# Designing an antibody Fv against a phage tail assembly chaperone-like domain

How can one binder suit a surface where charged side chains lie among exposed hydrophobic ones? Nonpolar patches reward close packing, but a charge buried without a partner is costly. This site, made of helices and loops, belongs to a phage tail assembly chaperone-like domain-containing protein from an Alphaproteobacteria bacterium. All structures and binding effects here are computed, and none is measured.

Target: MIMENFYIGQDLGLNYAPEAAVWCNCNNAVLQKTNEGHWIISASVIDTADAAKDARIRRNALLSASDWTQLPNAPLSAEEKARWEQYRQHLRDIPKQSGFPTAIDWQEP

Starting design: VH: QVQLVQSGAEVKKPGSSVKVSCKASGGNFIKSTISWVRQAPGQGLEWMGGILTVLGTANYAQKFQGRVTITADESTSTAYMELSSLRSEDTAVYYCARFDLIDSPFALDVWGKGTTVTVSS VL: QSVLTQPPSVSAAPGQKVTISCSGSSSYNIGYFASWYQQLPGTAPKLLIYDNNKRPSGIPDRFSGSKSGTSATLGITGLQTGDEADYYCGTPDVSNPRIMVFGGGTKLTVL

This is the structural model for those sequences.
């Protein structure tokens, strides 16, 4: 049996096959009806908002855990301090990533 | 290798205080948090508090706020936990454990062997 | 008592697999930075899993961690009699990550 090739943003027309609904359930997506009566595969808005909240909590905790690296008396070389500052800037910029919040590049310090 | 070596067993009377030491060797004492975790007989793990050694700032579980004091001495790489106004229910094994700020975020990756404190009249 | 709920006990035969769950209360979400600890009888706890699914050096890959929704899970495959221990989950507090909380613990019996 050949599986249909479904994707986010796909216009299914006025009716959709049950396989499209199954695909949405497995791929964090929903079916939305347009004003013209068409069914569109869309990313789940609720799951995206929850993912964004979770990502910001993790990011904020990682920033908090690294605050000590920014102190003048931290036992770090100038090169080590610069690497920590770059990492912390990467953390601050996570919400700006094109894949945020579903595909995040976290990087390590 | 990082090791945490704790002071020996204590027997105390109710109303007194106990101070347990935790000496770190082979590691980044200043780049860590030293936590204190206790375990009463037959019971689970209970986080009491921890100290960010580079700043000397401590955080405490609400249950112990006002009775526990956690300090660190960088020159000897030693953390201390002092518990005052002891009661019989404070009878437990007291562990120190390291929260490494670099490699194992938000996890206690090195543990001391524990210090038994018995509170009895 | 604990804000993190674990089953009090689990059992399985040698060679089998087992999972141990850890979930927060109705208002508390675990899984941001879940850690797992093994406590063999008469010994100090030992870190098995950090950051939800990472193993420290020296921990065999038959120990695994995962996150499912608002809960964390420890998986152990190829059970050995030496795995008989108490297992604890831990996580930092969401509002102050310098504060740690532990689950109530799970006794694993290998029959």

Numbering is sequential along each chain, not by an antibody scheme. Binder residues are marked VH or VL, and unmarked residues are the target's. Each round is compared with the working design, the best so far, which stays unchanged unless new substitutions are carried forward.

1. What do VH V54→R and VL D51→V do? They are predicted to destabilize the complex. VH V54, in CDR-H2, packs against W68 and P75, while VL D51, in CDR-L2, forms a salt bridge with R58. The variant cannot be placed confidently, but adding charge at a nonpolar contact and removing the partner of R58 are both plausible costs.

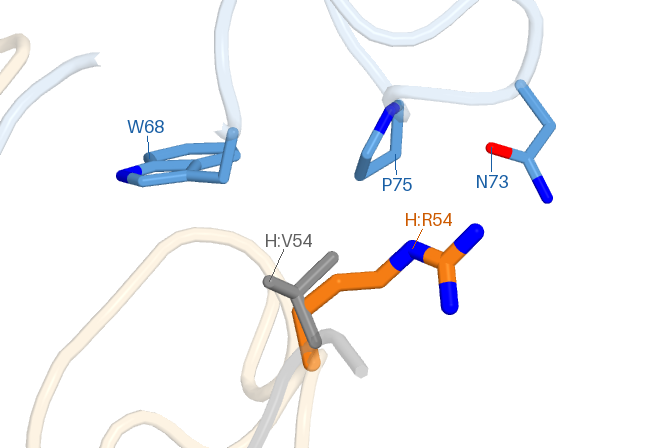
VH V54→R near W68, N73 and P75, with the old side chain gray, the new one orange and target residues blue. Dashes in these pictures mark polar contacts in a single prediction; the description keeps to bonds found in a majority of the models.

2. How do VL Y32→K and VL V94→I fare? The prediction is strong destabilization. VL Y32, in CDR-L1, packs against D54 and I57 and hydrogen-bonds to D54, with a further backbone hydrogen bond to R58. VL V94, in CDR-L3, only grazes I57. No reliable pose emerges, though lysine may cover I57 poorly and sit uncomfortably near R58.

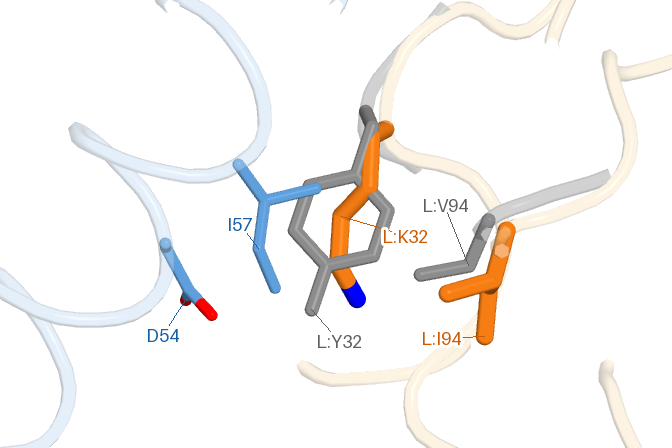
VL Y32→K and VL V94→I beside D54 and I57.

3. What if VL Y32→K comes with VH L101→Y? Again the complex is predicted to be greatly destabilized. VH L101, in CDR-H3, rests on W68, and with no trustworthy pose the effect of a larger ring there is unclear. The lysine, shared with round 2, is the natural suspect, despite the nearby acidic D54.

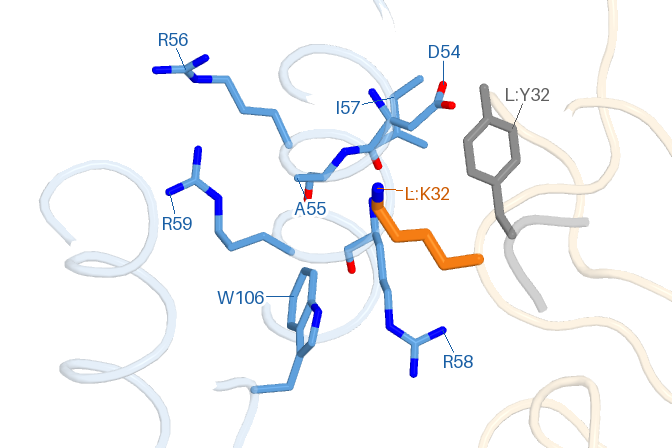
VL Y32→K with target residues including D54, I57 and R58.

4. What follows from VL D51→E and VL P97→R? A large loss of stability is predicted. Glutamate keeps the charge that pairs with R58 but reaches farther. VL P97, in CDR-L3, lies against A61 and S64, where a long, flexible cation may be a poor replacement for a compact ring. The variant's placement is too uncertain to test either idea.

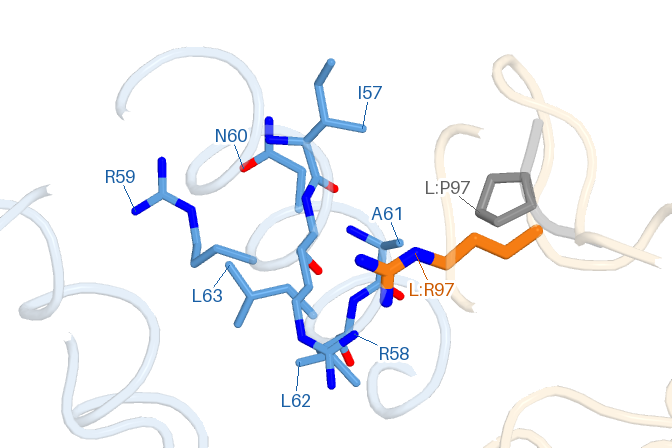
VL P97→R by the target stretch from I57 to L63.

5. What is the effect of VH L101→I with VL F33→L? The pair is predicted to destabilize the complex. VL F33, in CDR-L1, spans R58, A61 and L62, and leucine offers less surface and no flat face. Isoleucine moves a branch toward the backbone, possibly altering the fit against W68. Shape may matter at either position, but no dependable pose shows how.

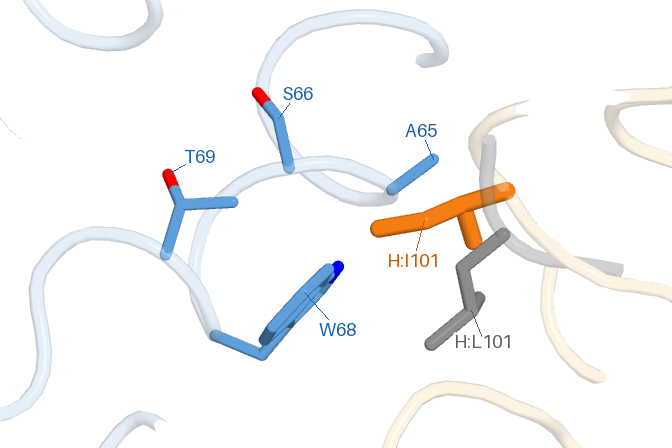
VH L101→I near A65, S66, W68 and T69.

6. Where do VH F106→I and VL F33→N lead? They are predicted to destabilize the complex severely. VH F106, in CDR-H3, covers A61, L62 and A65, next to VL F33. Removing both rings, one for a small polar amide, probably leaves this helix face poorly covered, although the new arrangement is unresolved.

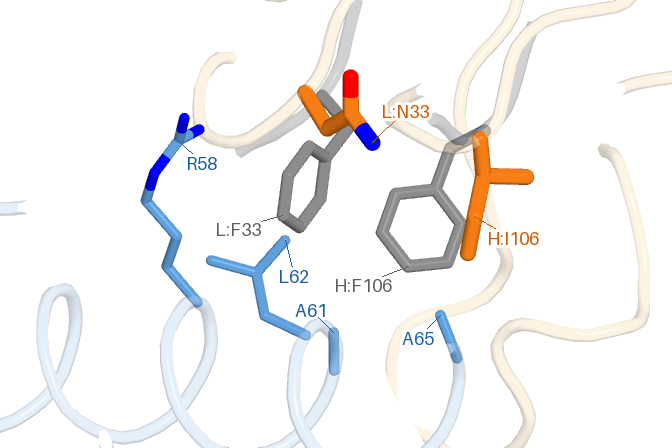
VH F106→I and VL F33→N with R58, A61, L62 and A65.

7. What about VH K31→Q and VL F33→Y? Predicted stability falls sharply. VH K31, in CDR-H1, packs against W68 and P75, and glutamine is shorter and uncharged. Tyrosine adds a hydroxyl that may find no room beside R58, A61 and L62. Without a confident structure, both explanations remain tentative.

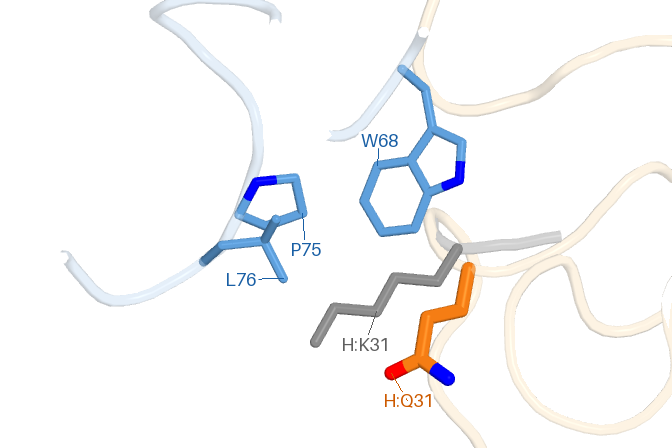
VH K31→Q near W68, P75 and L76.

8. What happens with VH I102→Y and VH F106→Y? These CDR-H3 substitutions are predicted to destabilize the complex. VH Y102 packs against W68 and W84, which isoleucine hardly reaches. VH Y106 keeps A61 and A65 and hydrogen-bonds to the A61 backbone, but loses L62. The pose shifts and VH I30 leaves P75, suggesting that the added bulk costs contacts elsewhere.

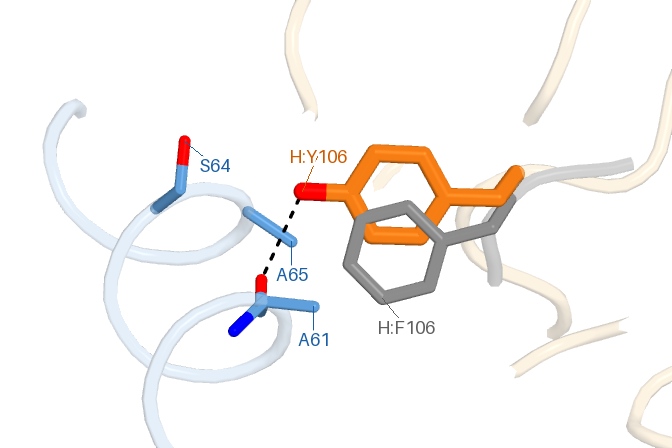
VH F106→Y beside A61, S64 and A65.

9. How does the design respond to VH F99→E and VL Y32→W? The two are predicted to stabilize the complex and are carried forward. Tryptophan retains the packing on D54 and I57 and the backbone hydrogen bond to R58, so tyrosine's hydrogen bond to D54 appears dispensable. VH position 99, in CDR-H3, has no lasting target contact before or after. The contacts do not explain the gain.

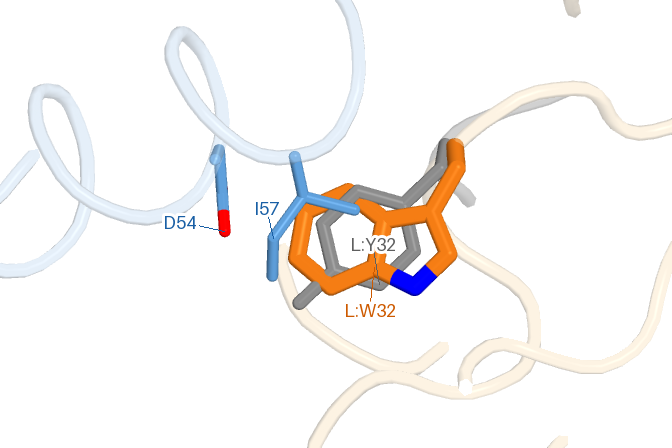
VL Y32→W beside D54 and I57.

10. What comes of VH L101→W with VL Y28→S? The modelled complex is destabilized. Tryptophan gives up leucine's packing on W68 and only brushes A65, perhaps because it cannot fit the same space. VL position 28, in CDR-L1, has no stable target contact in either form. VH K31 gains a salt bridge with E80, apparently too little to compensate.

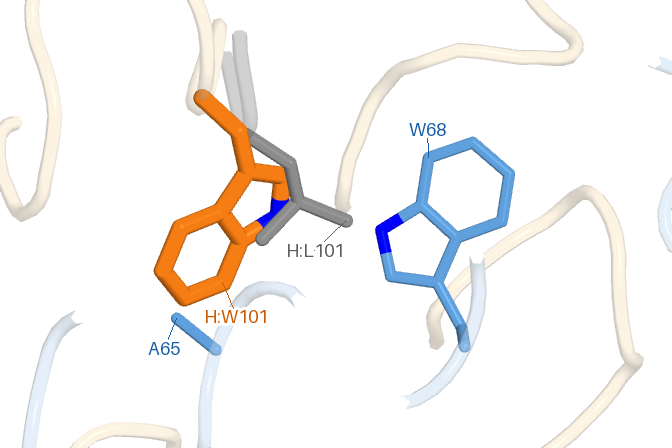
VH L101→W near A65 and W68.

11. What do VH I30→R and VH I102→V bring? They are predicted to stabilize the complex, and both enter the working design. In CDR-H1, arginine keeps isoleucine's contact with P75 and adds a hydrogen bond to the N73 backbone. Valine preserves the packing that VH I102 by now makes on W68 and W84. VH K31 picks up P75, while VH V54 loses W68. The new hydrogen bond may help, but its effect is not isolated.

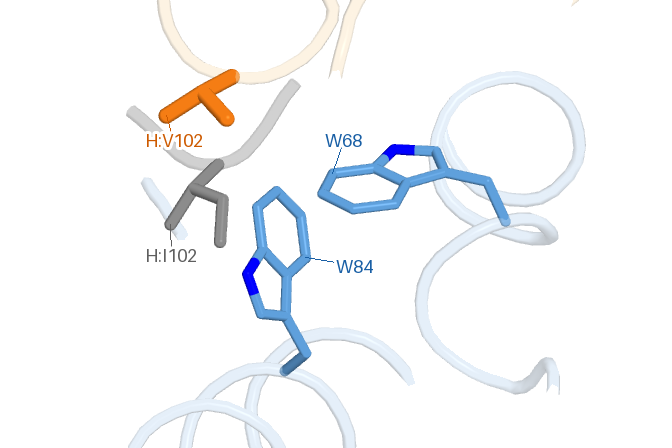
VH I102→V beside W68 and W84.

12. How do VH K31→N and VL F33→W compare? Marked destabilization is predicted. In the working design, VH K31 lies on W68 and P75 and pairs with E80, and asparagine has neither its reach nor its charge. Tryptophan may not match the surface that VL F33 fills against R58, A61 and L62. The variant's binding mode is uncertain.

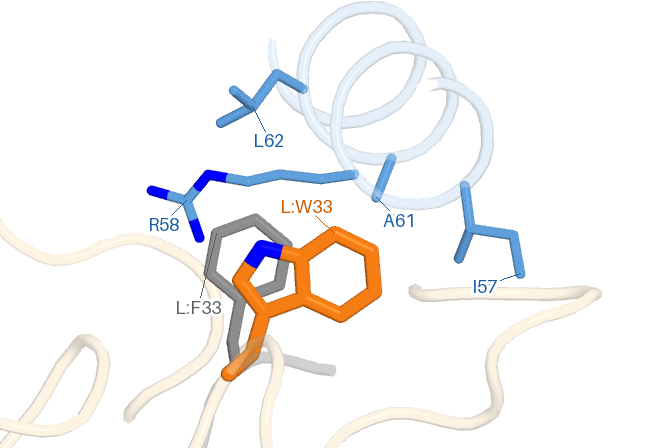
VL F33→W near I57, R58, A61 and L62.

13. What results from VH K31→V and VL D51→N? This combination is predicted to destabilize the complex heavily. No convincing pose is found, but each substitution removes a charged partner, one for E80 and one for R58. Asparagine has nearly the shape of aspartate, which hints that charge matters at VL position 51, though the valine could also account for the loss.

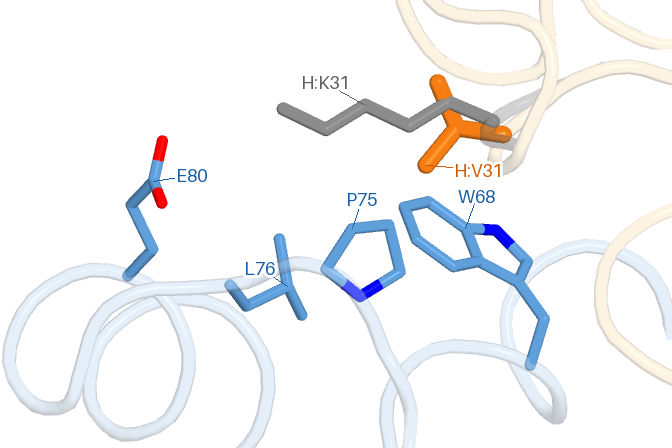
VH K31→V near W68, P75, L76 and E80.

14. What changes with VH V102→W and VL I30→S? The complex is predicted to be destabilized. Tryptophan adds L76 and E80 to valine's contacts with W68 and W84. In CDR-L1, serine touches and hydrogen-bonds to D54, where isoleucine has no persistent contact. These additions do not explain the loss. Crowding at VH position 102 would fit round 8, or VL I30 may support its own loop.

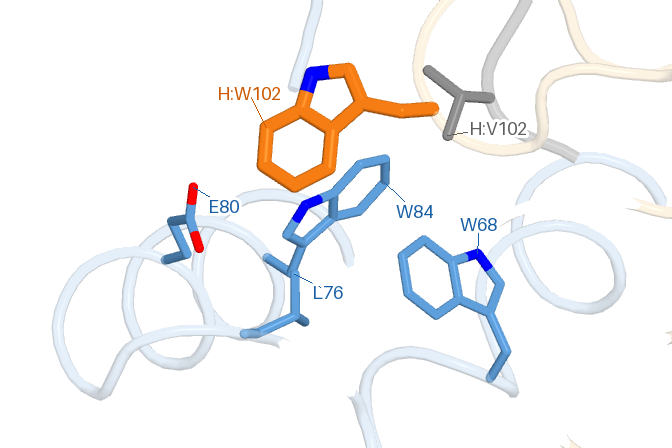
VH V102→W among W68, L76, E80 and W84.

15. What is the outcome of VH F106→L and VL W32→V? Stabilization is predicted, and the working design takes both. Leucine keeps the contacts with A61 and A65. VL W32 by this stage only skims I57, whereas valine packs against D54, I57 and R58. VL N29 gains a hydrogen bond to D54, VL V94 reaches I57 and VH V54 meets N73, while VH V102 loses W84. The smaller side chains may let the loops settle closer.

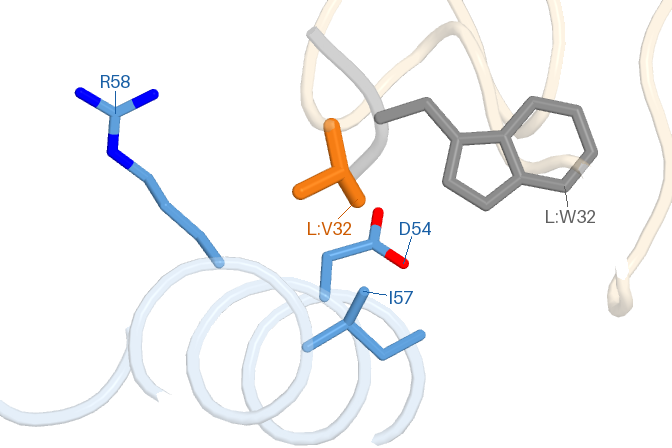
VL W32→V beside D54, I57 and R58.

16. How do VL F33→K and VL P97→E affect the design? They are predicted to destabilize the complex substantially. VL F33 covers R58, A61 and L62, and VL P97 covers A61 and S64. The variant has no reliable placement, but two charges on this largely nonpolar patch would probably be costly to bury, and lysine may repel R58.

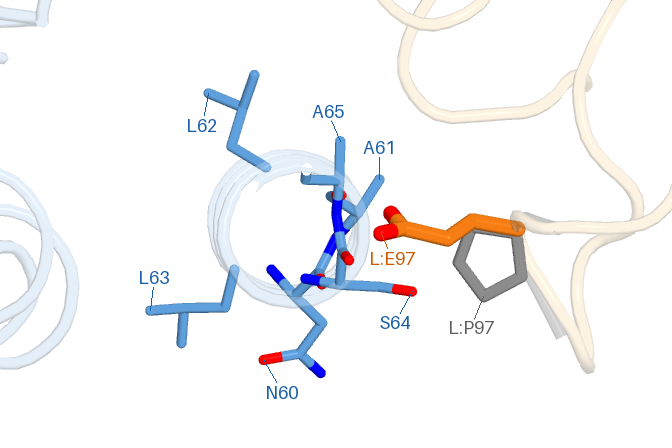
VL P97→E by the target stretch from N60 to A65.

The best design comes from round 15 and is predicted to form a far more stable complex than the start, with a confidently modelled interface. It carries VH I30→R, VH F99→E, VH I102→V, VH F106→L and VL Y32→V.

Final design: VH: QVQLVQSGAEVKKPGSSVKVSCKASGGNFRKSTISWVRQAPGQGLEWMGGILTVLGTANYAQKFQGRVTITADESTSTAYMELSSLRSEDTAVYYCAREDLVDSPLALDVWGKGTTVTVSS VL: QSVLTQPPSVSAAPGQKVTISCSGSSSYNIGVFASWYQQLPGTAPKLLIYDNNKRPSGIPDRFSGSKSGTSATLGITGLQTGDEADYYCGTPDVSNPRIMVFGGGTKLTVL

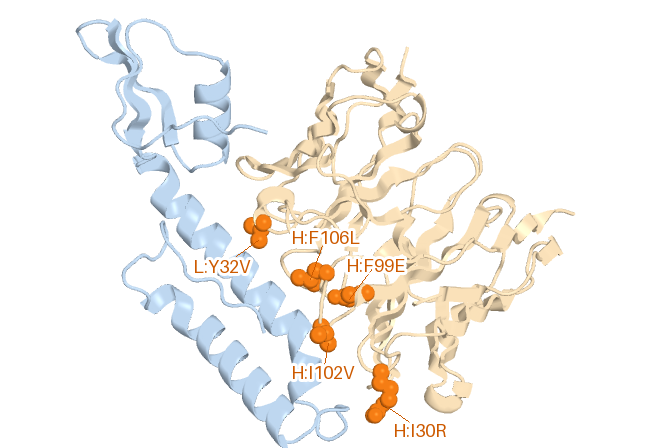
The whole final complex, with the target pale blue, the binder pale orange and side chains that differ from the start as orange spheres.

What does this target want? Every round pairs two substitutions, so preferences at single positions are inferences. Along the helix face from D54 to A65, the predictions favor close nonpolar packing from VL V32, VL F33, VL V94, VL P97 and VH L106. Every variant replacing VL F33 or VL P97 is predicted to be less stable. Polar partners complete this side: VL D51 for R58, VL K54 for E108 and VL N29 for D54.

Around W68, the predictions favor modest aliphatic side chains at VH L52, VH L101 and VH V102, with VH L55 on L71. Long basic side chains suit the neighboring loop: VH K31 lies across W68 and P75, and VH R30 touches P75 and hydrogen-bonds to the N73 backbone. VH V54 also packs against N73.

The predictions argue against large aromatics at VH positions 101 and 102, charges at VL positions 32, 33 and 97, and replacing VL D51 or VH K31. They favor a close fit over simply adding contacts.